# Shaping a nanobody against a Silvimonas DUF2185 protein

The starting design is a 120-residue nanobody that rests both its binding loops (CDRs) and its framework against a DUF2185 domain-containing protein from Silvimonas. Nothing here is measured: all structures and effects on binding are computed predictions.

Target sequence: MASSENQNNEQLDAKYSAHCIVSNRVLKDGARVGFLYREAADRDDDSGWCITAGDESQDYMDDVTNVSYVTLSAVLKCDSTIMNLLDSEVGAEYVRVGSSALFVRA

Starting design: QVKLQQSGGGLVQPGGSLRLSCAASESILGTHILGWYRQAPGNQRELVATILPSGKKAYADSVKGRFTISRDNAKNTVYLQMNNLEPGDTAVYYCNLRNPRKGLFGSPYWGQGTQVTVSS

In silico complex, binder last:
């Protein structure tokens, strides 16, 4: 019998199966998402989302080992506060203001 | 390469005021998301004030009504006016410029940081 958490994860996996580029600050280091934007997708499995903690230096971002290509559901398990933003059109960009779930559209 | 030179900061008593400045080496303020972040030890750096490319301003709830971000395009400078400072405002403050249409993750530029300490 699946728990409520397992059912929620299965629903997230099904709904948010497209992939994104994400900073390992978010995926691996436990940072909250601070800046994200959507580009045109290059391939069928790509949502076009690029997702960051917003605190990364340029040197950090220049190292490809600091970035991962994962499902949106994997990112949502790290930080669910971006969920309502993910339906936005290509060209959308958001910045978190403060430490709460407040994002402003840039 | 854009360089950001910060000035201001220091030690101030609760209720006091400080003004931070961030001078950019190039005329790019009109095309970038402009921001002031702060970071206390053990915490993730957080954006407390921003001017969006549209000209709209936004503030973290913890600083609304006390902090004001502004810019002077002629001087290529972004400011943070901090009034009615509280001990919880103690942090290193960083200015940031970001253009999401340039480079991976918007090619962020960071100032060097300046310490603000609010203590009696």

Numbering runs sequentially along each chain and follows no antibody scheme. In CDR3, F105 nestles among target I21, C50, T52, M61 and V67. Framework L47 and CDR2 cover a nonpolar patch formed by target V95, V97, V104 and A106. Elsewhere in the framework, Q44 hydrogen-bonds to target R32, and W110 to the backbone of target E56.

Each step mutates the running best, initially this design, and is compared with it.

## CDR2 and the middle of CDR3

Step 1 makes L52K, replacing a CDR2 leucine that lies against target V104 and A106. The mutation is predicted to compromise affinity severely and is dropped. The variant cannot be placed reliably on the target, plausibly because burying a charge against nonpolar side chains is costly.

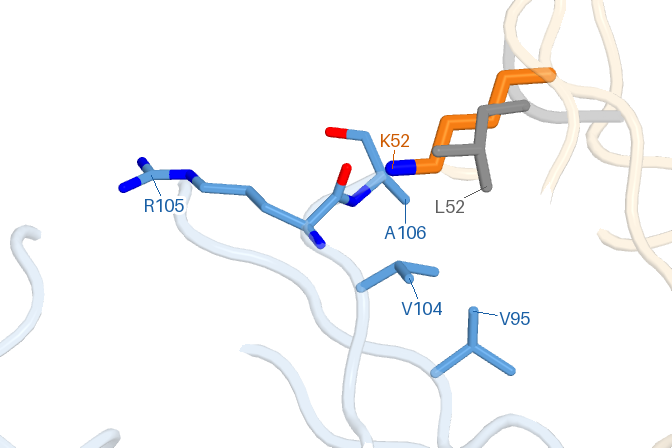
L52K laid onto the earlier pose near target V95, V104, R105 and A106, with the old side chain gray, the new one orange and target residues blue. The close-ups each come from a single predicted structure, whose polar contacts are dashed; a bond that most other predictions lack is treated as absent in the text.

Step 2 makes G103L in CDR3, where the glycine only grazes target Y37. The variant shows reduced predicted binding and is set aside. Leucine adds no real contact, and binder P100 loses target E93, suggesting that the added side chain disturbs the loop.

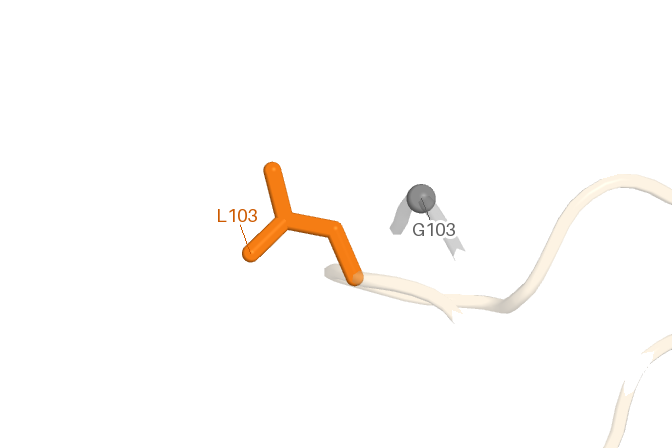
G103L, with no target residue close enough to be drawn.

Step 3, F105W, enlarges the ring seated among target I21, C50, T52, M61 and V67. This variant is expected to bind about the same, so phenylalanine stays. Tryptophan keeps those neighbors and the backbone hydrogen bond to target Y37; the pocket apparently accepts a larger aromatic without rewarding it.

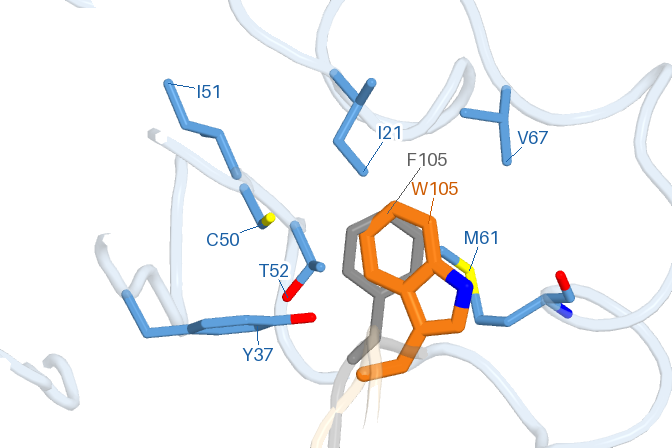
F105W among target I21, Y37, C50, T52, M61 and V67.

## The loops facing the target's C-terminal strands

Step 4, I33V, shortens a CDR1 side chain that contacts target A106. The mutation compromises predicted affinity and is discarded. Valine finds no lasting partner, while binder P100 loses target E93 and binder F105 loses target I21. Isoleucine's extra carbon may help seat the surrounding loops.

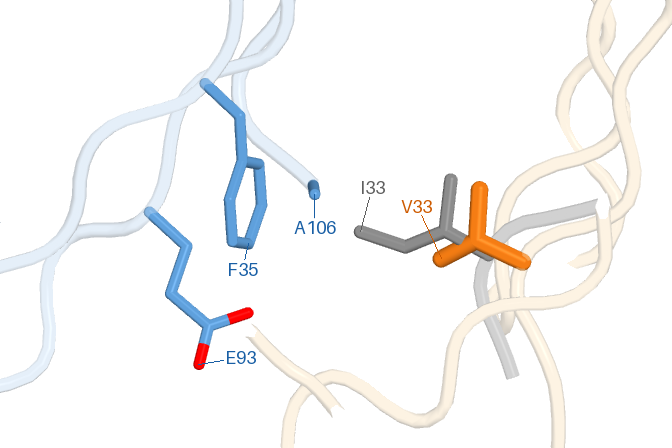
I33V near target F35, E93 and A106.

Step 5 combines A58T and Y59W in CDR2. The alanine rests on target V104, and the tyrosine brushes target V97 and L102. The variant shows greatly reduced predicted binding, and neither mutation is kept. No dependable complex emerges. Crowding is plausible, since both side chains grow, but neither can be blamed alone.

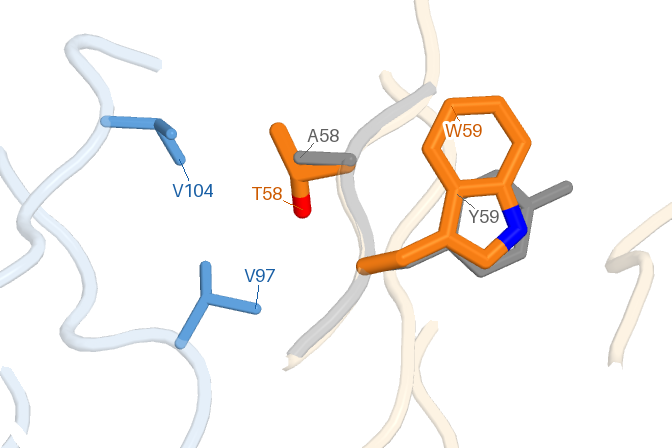
A58T and Y59W laid onto the earlier pose beside target V97 and V104.

Step 6 makes P100K, replacing a CDR3 proline that touches target E93. This variant is predicted to bind better and becomes the running best. Lysine lies along target Y37 and E93 and hydrogen-bonds to the backbone of target G91. Binder R98 also closes against target G54, and binder F105 reaches target V22. Lysine's reach and donor group, both absent in proline, probably help.

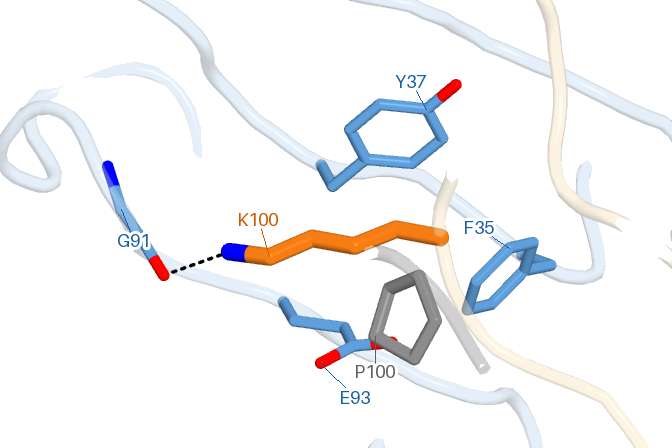
P100K with target F35, Y37, G91 and E93.

Step 7 applies I33V with K100 now present, again shortening the side chain beside target A106. The mutation sharply compromises predicted affinity, so I33 stays. Valine touches target E93 instead, and binder K100 forms a salt bridge to that glutamate, but binder Q44 loses target A31 and R32. The nanobody may shift, gaining CDR3 contacts at the framework's expense.

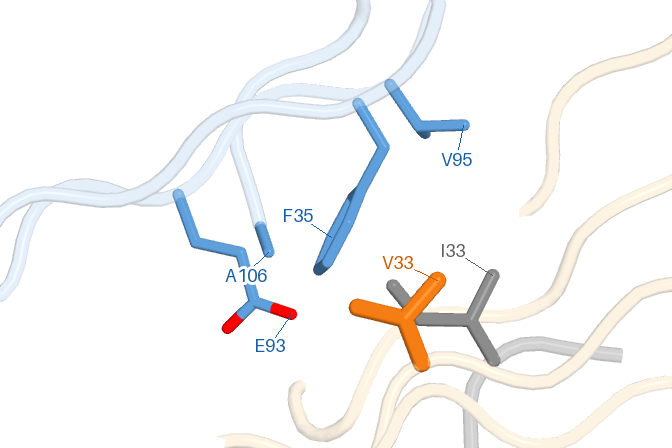
I33V near target F35, E93, V95 and A106.

## Around target Y37 and V97

Step 8 makes L104H at a CDR3 residue whose backbone hydrogen-bonds to target Y37. The variant shows essentially unchanged predicted binding and is not adopted. Histidine only skims Y37, and binder A60 loses target V97. The leucine side chain seems to contribute little.

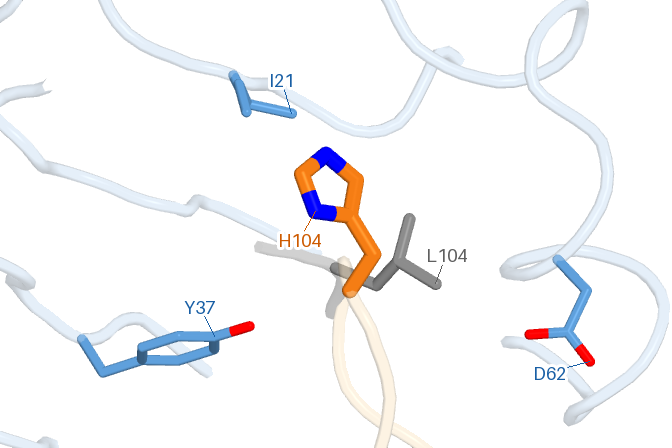
L104H with target I21, Y37 and D62.

Step 9, K100R, exchanges the lysine that contacts target Y37, E93 and the G91 backbone. This variant is expected to bind about equally well, and lysine remains. Arginine preserves those interactions and also leans on G91, suggesting that either long, positively charged donor serves.

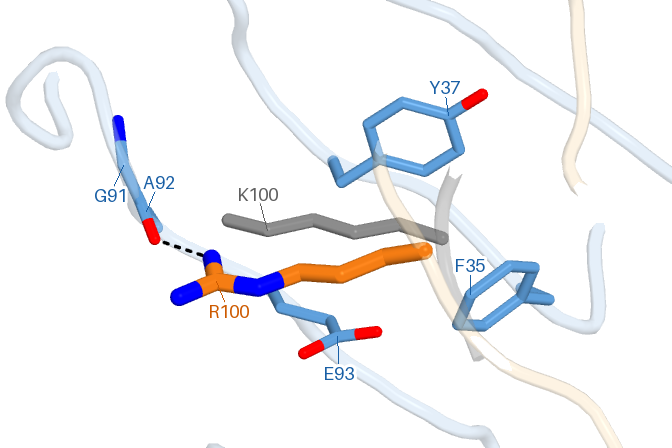
K100R beside target Y37, G91 and E93.

Step 10 makes T50Y in CDR2, where threonine lightly touches target V97. The mutation is predicted to compromise affinity heavily and is rejected. No reliable binding arrangement is found. A light contact need not mean spare room, and the ring probably crowds the nonpolar patch.

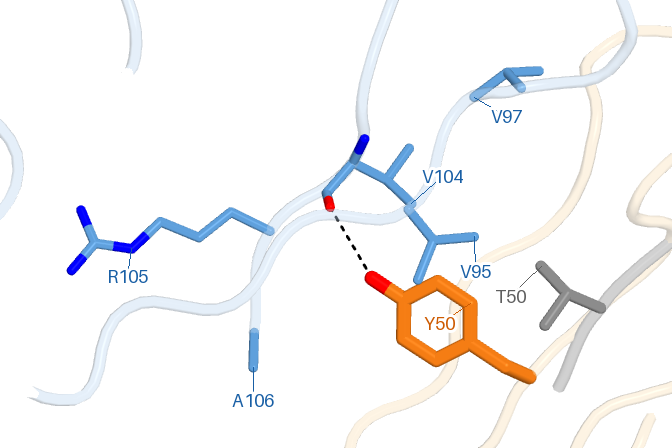
T50Y laid onto the earlier pose near target V95, V97, V104 and A106.

## CDR3 near target E39 and Q58

Step 11, S107R, replaces a serine in marginal contact with target Q58. The variant shows reduced binding in the prediction and is dropped. Arginine does form a salt bridge with target D62, so the contacts do not explain the loss.

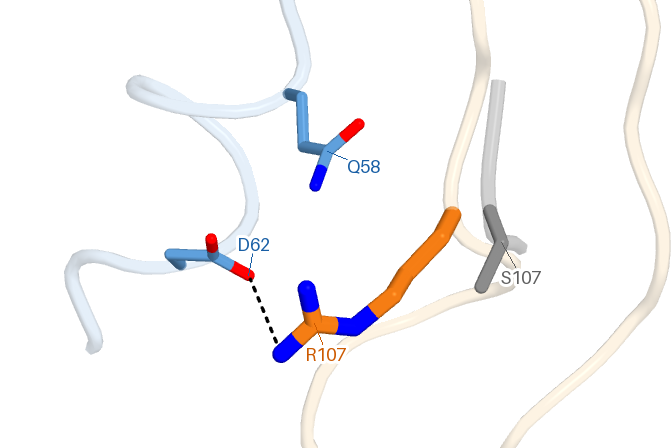
S107R with target Q58 and D62.

Step 12 makes G103V, at a glycine whose backbone now hydrogen-bonds to target E39. This variant is predicted to bind worse, and glycine stays. Valine loses the bond and holds no other contact. Together with G103L, this suggests that the loop needs a backbone shape most accessible to glycine.

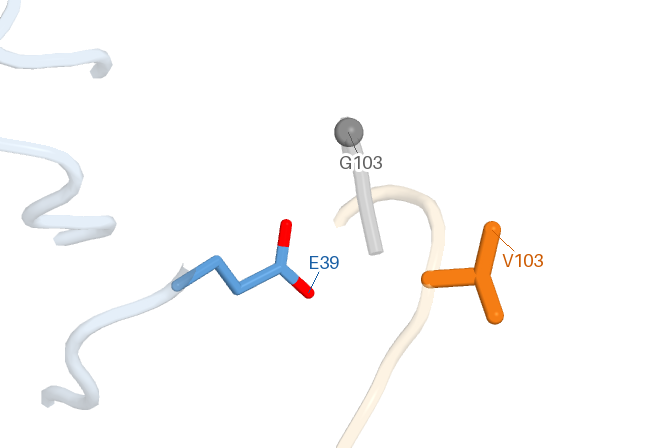
G103V near target E39, with the old binder laid onto the new pose.

Step 13 pairs L104G with P108N. The leucine's backbone bonds to target Y37, and the proline rests against target Q58. Together the mutations boost predicted affinity, and both enter the running best. G104 keeps the Y37 bond, N108 hydrogen-bonds to the backbone of target E56, and the backbones of binder N108 and G106 bond to Q58. This polar network may account for the gain, though the mutations' separate contributions are unknown.

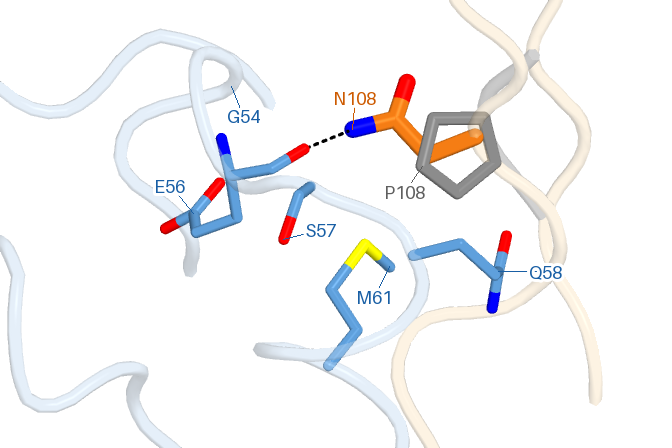
P108N with target G54, E56, S57, Q58 and M61.

Step 14, G106P, alters the glycine whose backbone bonds to target Q58. The variant shows little change in predicted binding and is not carried forward. Proline contacts target F35, Y37, T52 and M61, but the Q58 bond disappears and binder K102 leaves target E39. Gains and losses may cancel.

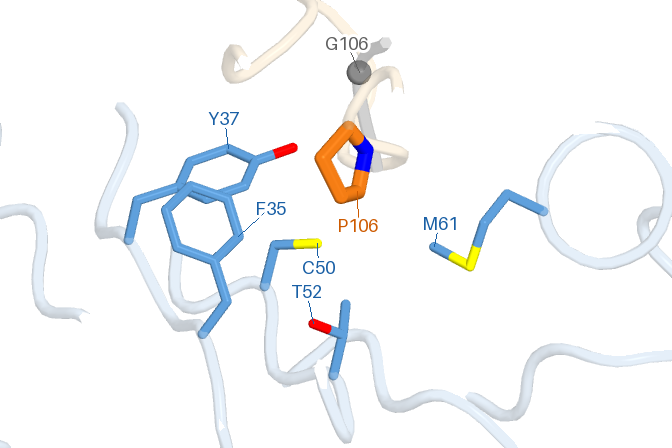
G106P among target F35, Y37, T52 and M61.

## CDR2 beside target E93 and A106

Step 15 makes P53R, at a proline with no persistent contact to the target. This variant is predicted to bind better and becomes the running best. Arginine forms a salt bridge with target E93. Binder K100 now pairs with target E39, which loses its bond to binder G103, and binder N108 gains a bond to the backbone of target G54. Giving each glutamate its own positive partner is the likely benefit.

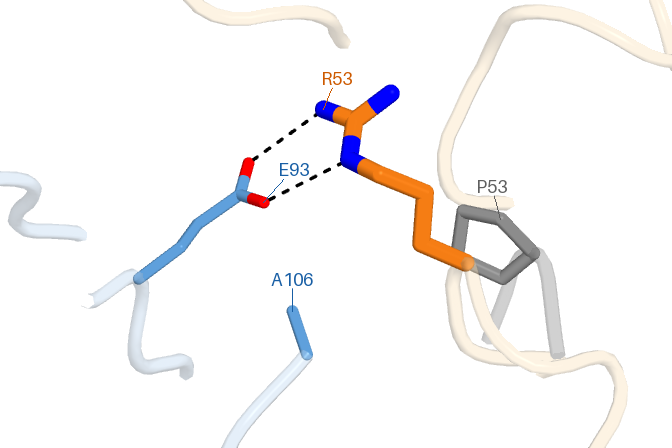
P53R near target E93 and A106.

Step 16, L52E, changes the leucine covering target V104 and A106. The mutation drastically compromises predicted affinity and is discarded. As with lysine, no trustworthy placement results. Since both charges fare badly, the position probably needs a nonpolar side chain.

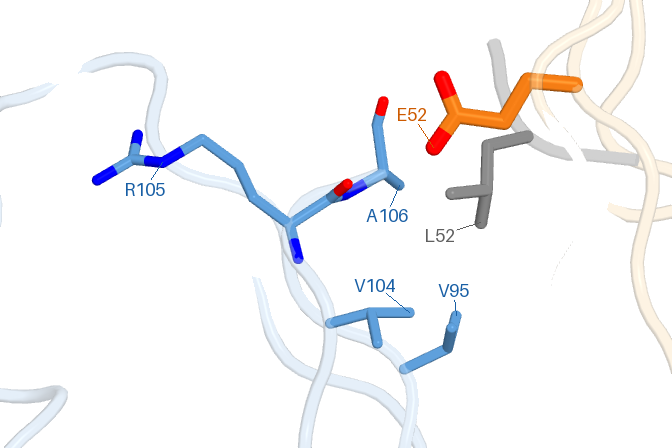
L52E laid onto the earlier pose near target V95, V104, R105 and A106.

## CDR3 over target F35

Step 17 makes G106L, where glycine now only brushes target Y37, Q58 and M61. The variant shows reduced predicted binding and is set aside. Leucine contacts target F35, T52 and M61, and its backbone bonds to Q58. However, binder F105 trades target I21 and V22 for V64 and a backbone bond to Y37, and binder K100 loses its salt bridge. Leucine seems to displace the neighboring aromatic in a way that compact proline does not.

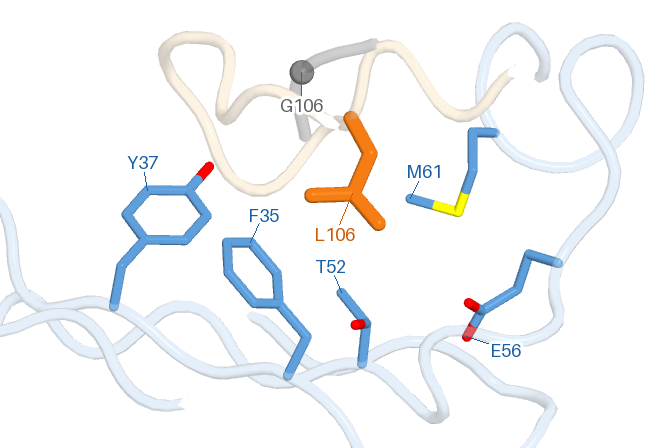
G106L with target F35, Y37, T52, E56 and M61.

Step 18 combines R98T and Y109Q. The arginine lies against target F35 and G54, bonding to the latter's backbone, while the tyrosine grazes target Q58. This variant is expected to bind about the same, so the running best stands. Threonine retains only F35, and glutamine makes no consistent contact. Binder R101 gains a salt bridge to target D62 as binder K100 loses its own to target E39; such exchanges may balance out.

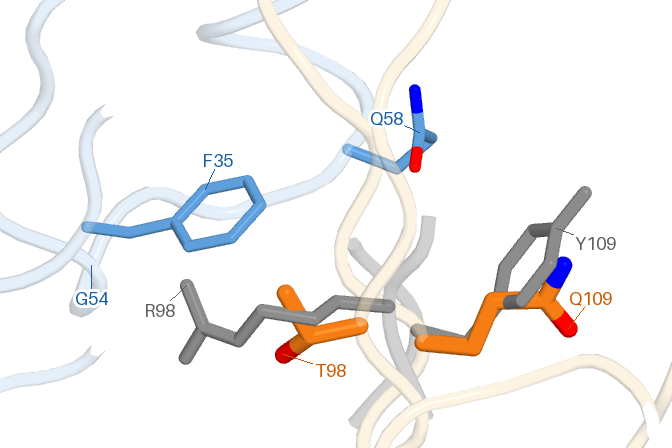
R98T and Y109Q with target F35, G54 and Q58.

## The interface as a whole

The overall best design carries P53R, P100K, L104G and P108N. It is predicted to bind far better than the starting design, and its interface is modelled with confidence.

Final design: QVKLQQSGGGLVQPGGSLRLSCAASESILGTHILGWYRQAPGNQRELVATILRSGKKAYADSVKGRFTISRDNAKNTVYLQMNNLEPGDTAVYYCNLRNKRKGGFGSNYWGQGTQVTVSS

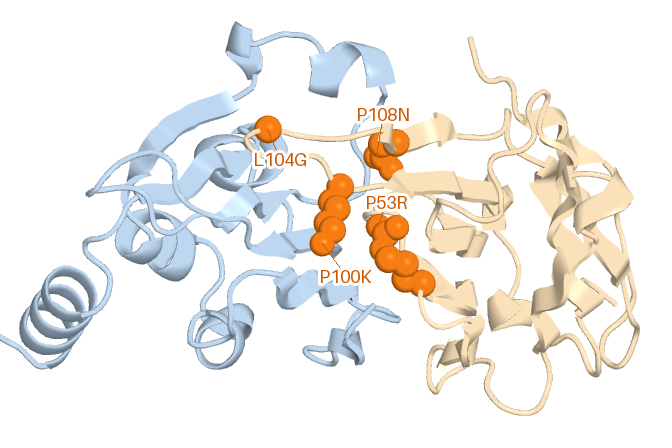
The final complex, with the target pale blue, the binder pale orange and side chains that differ from the start shown as orange spheres.

The predictions favor a binder with an aromatic residue at 105, phenylalanine or tryptophan, and a close nonpolar fit from I33 and L52, alongside L47 and A58. Framework Q44 and W110 contribute hydrogen bonds, though neither is varied. Around this core, the predictions favor long positive side chains at binder positions 53 and 100, within reach of target E93 and E39. They also favor glycine at binder position 103, and G104 together with N108.

They disfavor a charge at binder position 52, shortening at 33, and added bulk at 50, at 103, or at 58 and 59 together. Leucine at 106 and arginine at 107 are also best avoided: each makes new contacts, yet lowers predicted binding.